An antibody Fv against a putative acetyltransferase subunit

The target is the auxiliary subunit of a putative acetyltransferase A from Pentapetalae, possibly just one domain of it. Its site is largely helical and mixes hydrophobic, polar and charged side chains.

Target sequence: MDEQKETEDVEELTKAIAFKPELQMLHLRAAFYESMSDYDLALRDCEAALCLDPNHKETLELYNRTLKESAEFYT

Starting Fv: VH: EVQLVESGGGLVQPGGSLRLSCAASGYNVSNYVMNWVRQAPGKGLEWVGWIRFSDGDTTYAADFKRRFTFSLDTSKSTAYLQMNSLRAEDTAVYYCAKDLLKTGYPSLVFDVWGQGTLVTVSS VL: DIQLTQSPSSLSASVGDRVTITCSASQDVSGLINWYQQKPGKAPKVLIYFTDSLQSGVPSRFSGSGSGTDFTLTISSLQPEDFATYYCQQVKFEYPTFGQGTKVEIK

Co-folded model of the target and the binder:
Amino acid sequence: MDEQKETEDVEELTKAIAFKPELQMLHLRAAFYESMSDYDLALRDCEAALCLDPNHKETLELYNRTLKESAEFYT
Amino acid sequence: EVQLVESGGGLVQPGGSLRLSCAASGYNVSNYVMNWVRQAPGKGLEWVGWIRFSDGDTTYAADFKRRFTFSLDTSKSTAYLQMNSLRAEDTAVYYCAKDLLKTGYPSLVFDVWGQGTLVTVSS
Amino acid sequence: DIQLTQSPSSLSASVGDRVTITCSASQDVSGLINWYQQKPGKAPKVLIYFTDSLQSGVPSRFSGSGSGTDFTLTISSLQPEDFATYYCQQVKFEYPTFGQGTKVEIK
């Protein structure tokens, strides 16, 4: 998998989030963390995004999927 | 075998203090969150809060955060619950419970529980 | 806090019966519901997590389902060791709450 490209994308999102955290940026970084199997970081970004919009459907789906993946991956 | 053993329960007067211990074995505690849950006699379950072994981060249920404090001794794989200003309604069996997730994220799925230790607050 | 109401509060059943317990949440919990079994004098034991994931070592006669605010635990063929109290738990974010329990007794 292209781990170097994903790491670079996460670094750019992190700079953008530090400047102004927005729902879509937090969601996207969570999605990258999920694909990198960094489930704790993905879950934290999902939680932050859901604090901005608790009913954001795509982030709720990502959050639920990531919780189940995390439970299965480390067992 | 993953095992949790609570201790330190007993009889205490209102206004008193107790410290409960939760000794963990059979897994690497530093990857997980430890929860505390209580159950008053004949009643349901009530979450008290959690502490993460890796960094000592904590969250408390609102009713407890002024009177209850979590701490760790990572060298002994042990979590502590310090209870102060105890009241009659604090009478319960206190359990520690391991979080399912090895990531350190608090999923709040309690996959292993201790046997519980009884705290009785009575005049 | 999210309130969970279990139905029924108690039930009597025979070995072999199909048993269904419901858990109704005061708001949408996004499928973040777990189920625990507790026998007298013992700690609870998780059966199902995140609606329908079966915990390792739990017999396949236990299953979970639901969405939104309404969730169920089903025991397809009740066994003698299944007589216990069952609790649902919601874990949407940082403040989990439990249902009041459903006691399953021998008929």
């Amino acid at each position: 998998m292209d781990e170097q490209k994903e790491t670079e994308d996460v670094e750019e999102l992190t700079k953008a989030i530090a400047f102004k955290p927005e729902l879509q940026m937090l969601h996207l970084r969570a999605a990258f963390y999920e694909s990198m199997s960094d489930y704790d970081l993905a879950l934290r970004d999902c939680e932050a995004a859901l604090c901005l919009d608790p009913n954001h459907k795509e982030t709720l789906e990502l959050y639920n999927r990531t919780l189940k993946e995390s439970a299965e991956f480390y067992t | 075998e993953v095992q949790l053993v609570e201790s330190g329960g007993g009889l205490v007067q209102p206004g008193g203090s107790l410290r409960l211990s939760c000794a963990a074995s059979g897994y690497n505690v530093s990857n997980y969150v430890m929860n505390w849950v209580r159950q008053a006699p004949g009643k349901g379950l009530e979450w008290v809060g959690w502490i993460r072994f890796s960094d000592g981060d904590t969250t408390y249920a609102a009713d407890f955060k002024r009177r209850f404090t979590f701490s760790l001794d990572t060298s002994k794989s042990t979590a502590y619950l310090q209870m102060n200003s105890l009241r009659a309604e604090d009478t319960a069996v206190y359990y520690c419970a391991k979080d399912l997730l090895k990531t350190g994220y608090p999923s709040l799925v309690f996959d292993v529980w201790g046997q519980g230790t009884l705290v009785t607050v009575s005049s | 806090d999210i309130q969970l109401t279990q139905s029924p509060s108690s039930l009597s059943a025979s070995v072999g019966d199909r048993v269904t317990i419901t858990c109704s949440a005061s708001q949408d919990v996004s499928g973040l519901i777990n189920w625990y079994q507790q026998k007298p004098g013992k700690a609870p034991k998780v059966l199902i997590y995140f609606t329908d994931s079966l915990q390792s070592g739990v017999p396949s006669r236990f299953s979970g389902s639901g969405s939104g605010t309404d969730f169920t635990l089903t025991i397809s063929s009740l066994q003698p060791e299944d007589f216990a109290t069952y609790y649902c738990q919601q874990v949407k974010f940082e403040y989990p709450t439990f249902g009041q329990g459903t006691k399953v007794e021998i008929k």

All structures and binding outcomes here are computed predictions, not experimental measurements. Binder residues carry H: or L: for the heavy or light chain, numbered sequentially along each; target residues have no prefix. Each mutant is compared with its parent, the best design so far.

At the start, CDR-H3 lies across Asp40, Leu43, Arg44, Glu47, Tyr63, Leu67, Ser70, Ala71 and Tyr74. The light-chain loops meet Leu50 and the helix running from Leu60 to Lys68.

With phenylalanine in place of H:Tyr105, valine in place of L:Lys92 and lysine in place of L:Glu94, the modelled interface improves. The CDR-H3 ring gives up hydrogen bonds to Glu47 and Tyr63 but still rests against Leu43, Tyr63 and Leu67, suggesting that the hydroxyl is dispensable. Neither new CDR-L3 residue makes a lasting contact, and the credit cannot be divided. This mutant becomes the parent.

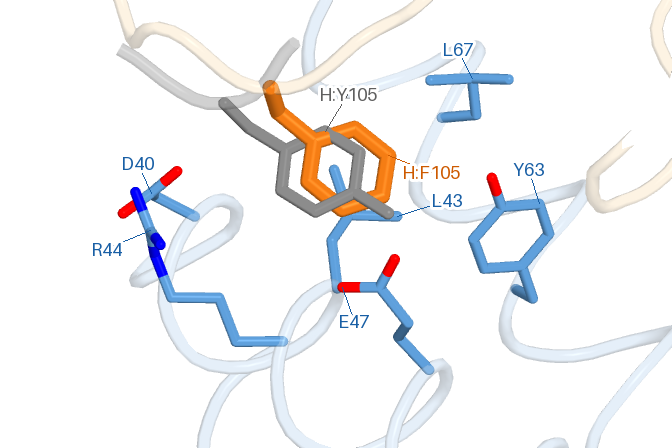
Phenylalanine in place of H:Tyr105 near Leu43, Glu47, Tyr63 and Leu67, with the old side chain gray, the new one orange and target residues blue. In every panel, a dashed line is a polar contact in that particular model; the text counts only contacts that most of the models share.

Serine in place of H:Leu101, phenylalanine in place of L:Asp52 and tyrosine in place of L:Val92 rank far lower. No reliable pose emerges. In the parent, the leucine covers Ser70 and Ala71 and the aspartate pairs with Lys68, so lost packing and lost charge are both plausible causes.

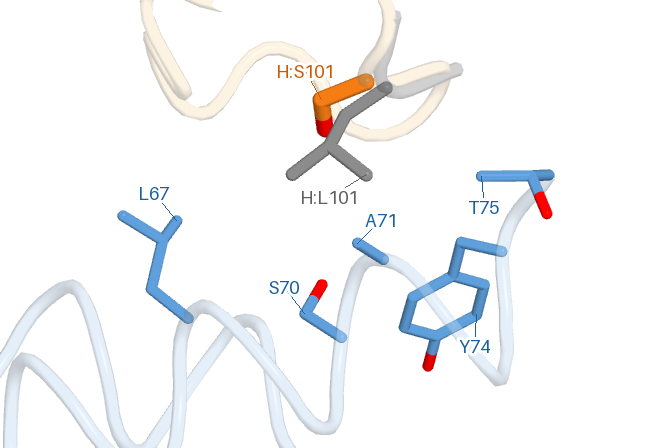
Serine in place of H:Leu101, overlaid on the parent's pose near Ser70 and Ala71.

Given proline in place of H:Phe53 and glycine in place of L:Ser30, the Fv is predicted to bind more tightly. The CDR-L1 serine only grazes Asn64, whereas glycine hydrogen-bonds to it through the backbone, perhaps because the loop can settle closer. H:53 has no stable contact in either form, though an indirect effect is possible. Both replacements are carried forward.

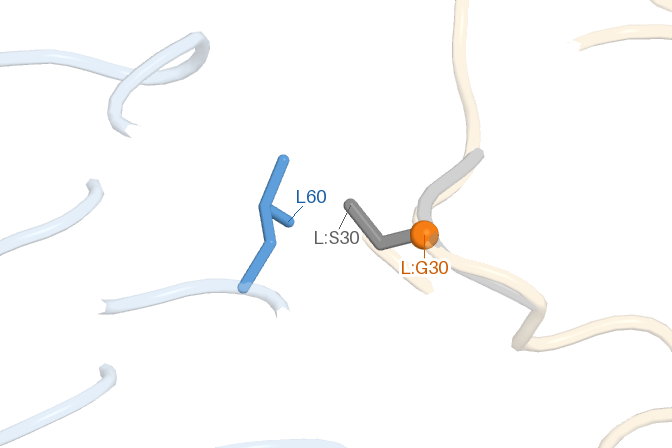
Glycine in place of L:Ser30 near Leu60, with the old binder overlaid on the new pose.

The next mutant has serine in place of H:Leu100, asparagine in place of H:Lys102 and glutamate in place of L:Leu32, and computed binding goes down sharply. The model cannot place it with confidence. Glutamate may be ill suited to the uncharged patch of Tyr63, Asn64 and Leu67 that L:Leu32 covers, and the lysine that leans on Tyr74 is also gone.

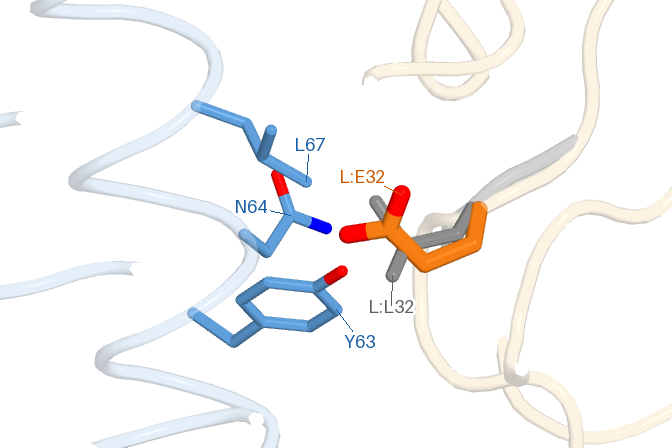
Glutamate in place of L:Leu32, overlaid on the parent's pose beside Tyr63, Asn64 and Leu67.

Methionine in place of L:Leu32, together with serine in place of L:Phe50, ranks lower. Methionine reaches Leu60 and Tyr63 but leaves Asn64 and Leu67. The CDR-L2 serine hydrogen-bonds to Asn64 but lacks the ring that covered Leu67. Other residues move onto Leu67, apparently without making up the loss, and the L:Gly30 backbone bond disappears.

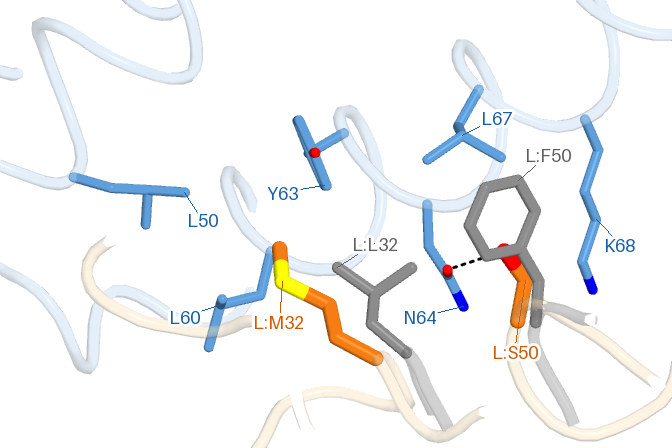
Methionine in place of L:Leu32 and serine in place of L:Phe50, with Leu60, Tyr63, Asn64, Leu67 and Lys68.

With glutamine in place of H:Leu101, valine in place of H:Thr103 and histidine in place of L:Gly30, the modelled interface deteriorates greatly. Glutamine hydrogen-bonds to Ser70 but abandons Ala71, while valine keeps threonine's packing against Asp40 and Tyr74. Histidine touches Asn64 without the backbone bond, and H:Lys102 leaves Tyr74. The added polar contact seems a poor exchange for these losses.

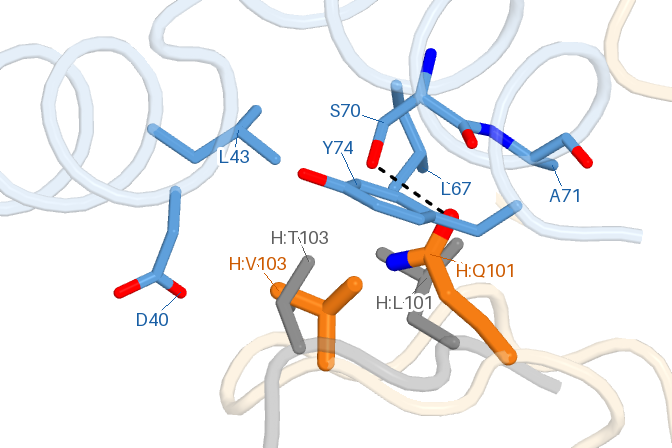
Glutamine in place of H:Leu101 and valine in place of H:Thr103, near Asp40, Ser70, Ala71 and Tyr74.

For valine in place of H:Phe105, histidine in place of L:Gly30 and aspartate in place of L:Gly31, computed binding goes down. Valine retains Leu43 and Arg44 but falls short of Glu47, Tyr63 and Leu67, all touched by the parent's ring. Histidine again lacks the bond to Asn64. The new aspartate forms a salt bridge with Lys68, but L:Asp52 loses its own, so the pairing merely moves.

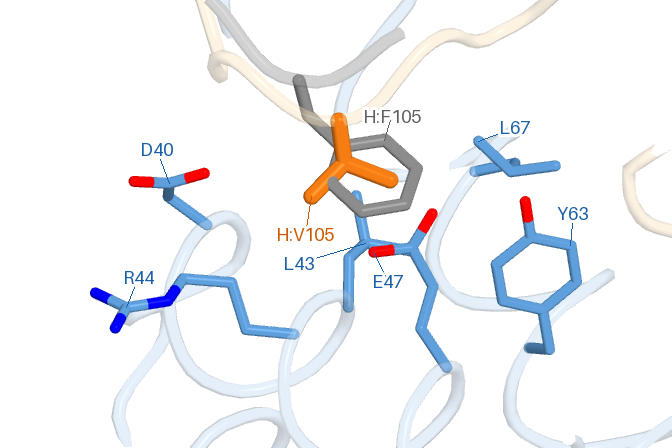
Valine in place of H:Phe105, with Leu43, Arg44, Glu47, Tyr63 and Leu67.

An Fv with glutamate in place of H:Ser107 and glycine in place of L:Asp52 is predicted to bind far more weakly. Its pose is uncertain. Glycine cannot pair with Lys68, and glutamate puts a charge where serine brushes the hydrophobic Leu67; either could be responsible.

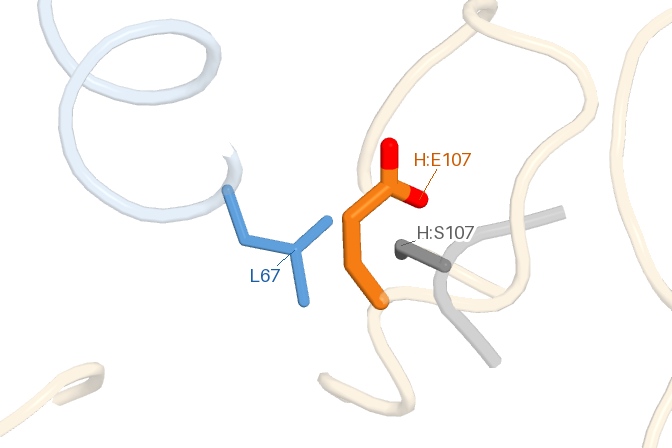
Glutamate in place of H:Ser107, with Leu67.

Aspartate in place of L:Ser53, threonine in place of L:Val91 and proline in place of L:Tyr95 rank higher. Where serine scarcely reached Lys68, aspartate forms a salt bridge alongside that of L:Asp52, a plausible source of the gain. The CDR-L3 replacements make no lasting contact but may reshape their loop, since L:Val92 now meets Tyr63. This is the new parent.

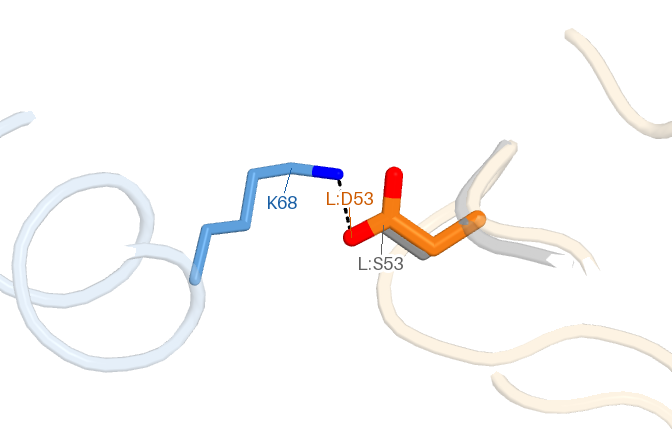
Aspartate in place of L:Ser53, with Lys68.

With tryptophan in place of H:Lys102 and asparagine in place of H:Thr103, computed binding goes down steeply. Tryptophan still lies against Tyr74. Asparagine keeps the packing on Asp40 and Tyr74 but hydrogen-bonds to Ser70, whereas the parent's threonine bonds to Asp40. That switch may matter, though such similar contacts hardly explain so large a fall.

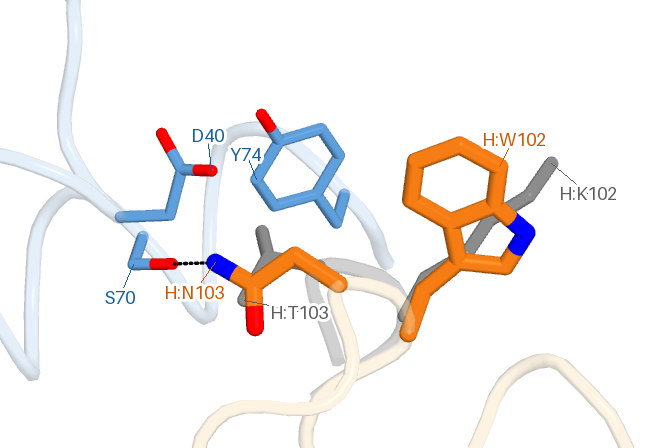
Tryptophan in place of H:Lys102 and asparagine in place of H:Thr103, with Asp40, Ser70 and Tyr74.

Tyrosine in place of H:Phe105, tryptophan in place of H:Ser107 and tryptophan in place of the framework residue L:Tyr49 rank much lower. Tyrosine regains its hydrogen bonds to Glu47 and Tyr63 but loses Arg44 and Leu67. H:Trp107 covers Leu67 and Ala71, while L:Trp49 makes no stable contact. CDR-H3 contacts with Asp40, Ser70 and Tyr74 are lost, suggesting that the added bulk displaces the loop.

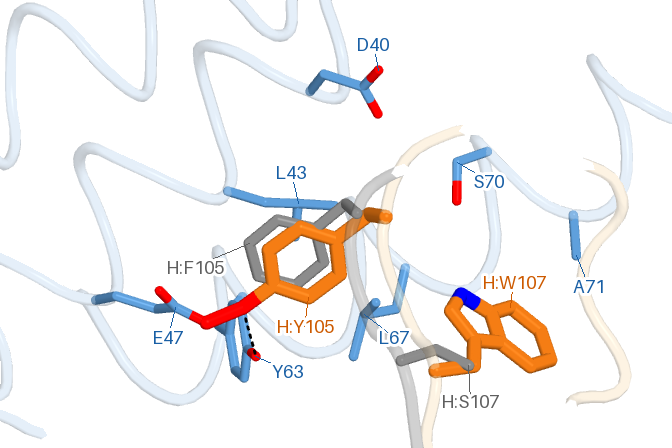
Tyrosine in place of H:Phe105 and tryptophan in place of H:Ser107, with Glu47, Tyr63, Leu67 and Ala71.

With aspartate in place of H:Lys102, asparagine in place of H:Leu108 and methionine in place of L:Leu32, the modelled interface deteriorates markedly. Aspartate leaves Tyr74, methionine leaves Tyr63, and H:108 remains out of contact. The pose shifts: H:Arg52 gains a salt bridge to Glu47, but CDR-H3 loses packing against Asp40, Tyr63 and Ser70.

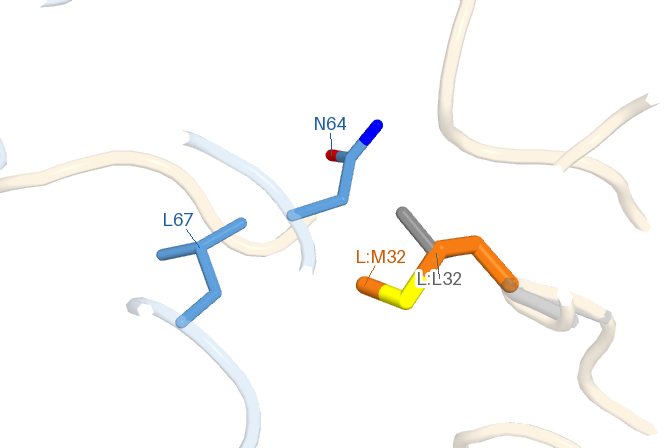
Methionine in place of L:Leu32 near Asn64 and Leu67, with the old binder overlaid on the new pose.

Asparagine in place of H:Phe105, leucine in place of L:Gln27 and threonine in place of L:Leu32 leave computed binding about level. Asparagine touches only Leu43 and Arg44, threonine trades leucine's packing for a hydrogen bond to Asn64, and L:27 still just skims Pro54 and Asn55. L:Gly30 loses its bond, while the H:Gly104 backbone gains one to Asp40. Polar contacts may offset the lost packing, so neither the ring nor L:Leu32 appears indispensable. The parent is retained.

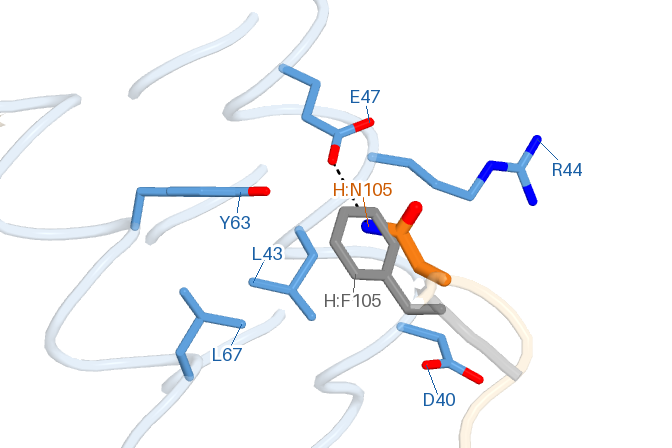
Asparagine in place of H:Phe105, with Asp40, Leu43, Arg44 and Tyr63.

Combining valine in place of H:Phe105, histidine in place of L:Gly30 and methionine in place of L:Leu32 gives a mutant predicted to bind much more weakly. Both valine and methionine lose Tyr63 and Leu67, although histidine keeps the backbone bond to Asn64 this time. L:Asp28 also loses its salt bridge with Lys57, and L:Asp53 comes near the like-charged Glu72, which may add to the cost.

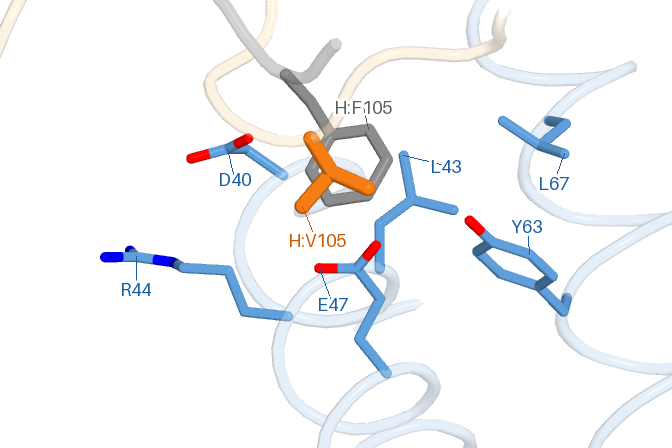
Valine in place of H:Phe105, with Leu43, Arg44, Glu47, Tyr63 and Leu67.

Serine in place of L:Asp53, glycine in place of L:Lys94 and tyrosine in place of L:Pro95 rank far lower. The aspartate's salt bridge to Lys68 goes, as does one that L:Lys94 makes with Glu47 in this parent. L:Tyr95 finds no lasting contact, and L:Val92 leaves Tyr63. The result supports a role for these charge pairs without separating them.

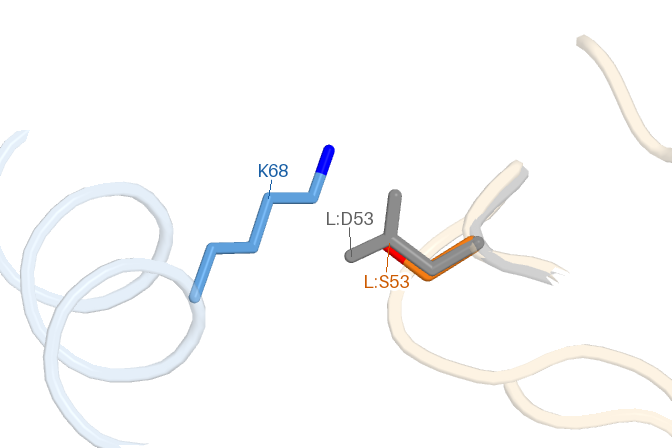
Serine in place of L:Asp53, with Lys68.

With serine in place of H:Phe105, leucine in place of L:Asp28 and tyrosine in place of L:Phe50, computed binding goes down a long way. No dependable pose is found. Leucine cannot pair with Lys57, serine offers little packing surface, and tyrosine adds a hydroxyl to the ring that lay on Leu67 and Lys68, but their shares are unknown.

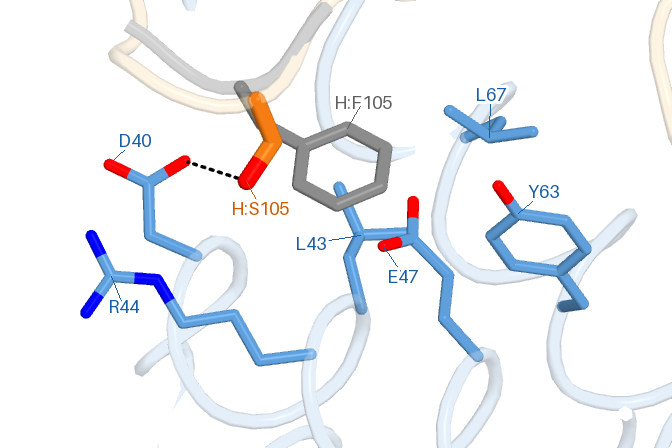
Serine in place of H:Phe105, with Leu43, Arg44, Glu47, Tyr63 and Leu67.

A mutant bearing valine in place of H:Leu100, tryptophan in place of L:Leu32 and arginine in place of L:Phe50 ranks much lower. It too lacks a trustworthy pose. H:Leu100 only brushes Ala71 in the parent, so crowding by tryptophan near Tyr63 and repulsion between arginine and Lys68 seem likelier causes.

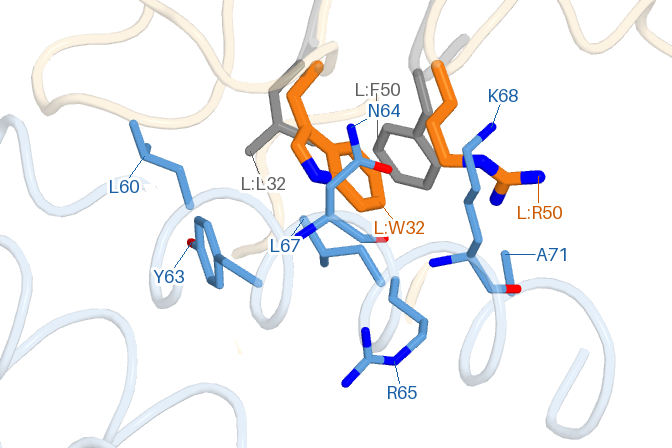
Tryptophan in place of L:Leu32 and arginine in place of L:Phe50, overlaid on the parent's pose near Tyr63, Asn64, Leu67 and Lys68.

The best design is therefore the standing parent, carrying H:Pro53, H:Phe105, L:Gly30, L:Asp53, L:Thr91, L:Val92, L:Lys94 and L:Pro95. It ranks far higher than the starting Fv, and its interface is predicted with moderate confidence.

Final Fv: VH: EVQLVESGGGLVQPGGSLRLSCAASGYNVSNYVMNWVRQAPGKGLEWVGWIRPSDGDTTYAADFKRRFTFSLDTSKSTAYLQMNSLRAEDTAVYYCAKDLLKTGFPSLVFDVWGQGTLVTVSS VL: DIQLTQSPSSLSASVGDRVTITCSASQDVGGLINWYQQKPGKAPKVLIYFTDDLQSGVPSRFSGSGSGTDFTLTISSLQPEDFATYYCQQTVFKPPTFGQGTKVEIK

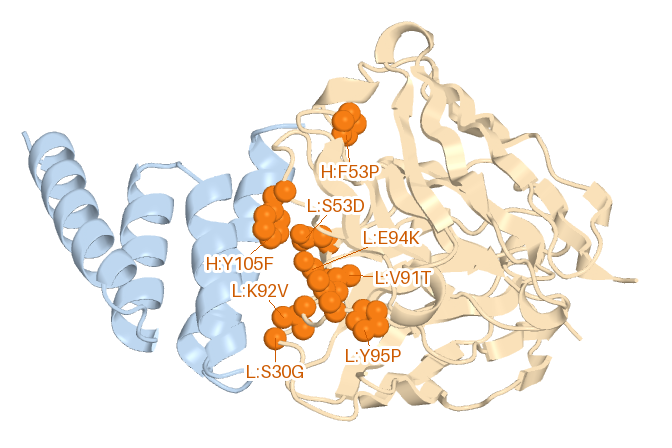
The final complex, with the target pale blue, the binder pale orange and side chains that differ from the start as orange spheres.

The predictions favor an uncharged centre surrounded by matched charges, though every mutant combines replacements and single-position preferences remain inferences. H:Phe105, L:Leu32 and L:Phe50 together cover Leu43, Tyr63 and Leu67, with asparagine at H:105 and threonine at L:32 tolerated in combination. CDR-H3 fares best with leucine at H:101 over Ser70 and Ala71, lysine at H:102 against Tyr74 and threonine at H:103 bonded to Asp40. Glycine suits L:30 beside Asn64. Around them, the model favors aspartates at L:52 and L:53 for Lys68, aspartate at L:28 for Lys57 and lysine at L:94 for Glu47. It disfavors mutants that remove these pairs, put charge or tryptophan beside Leu67, or carry histidine at L:30, methionine at L:32 or valine at H:105.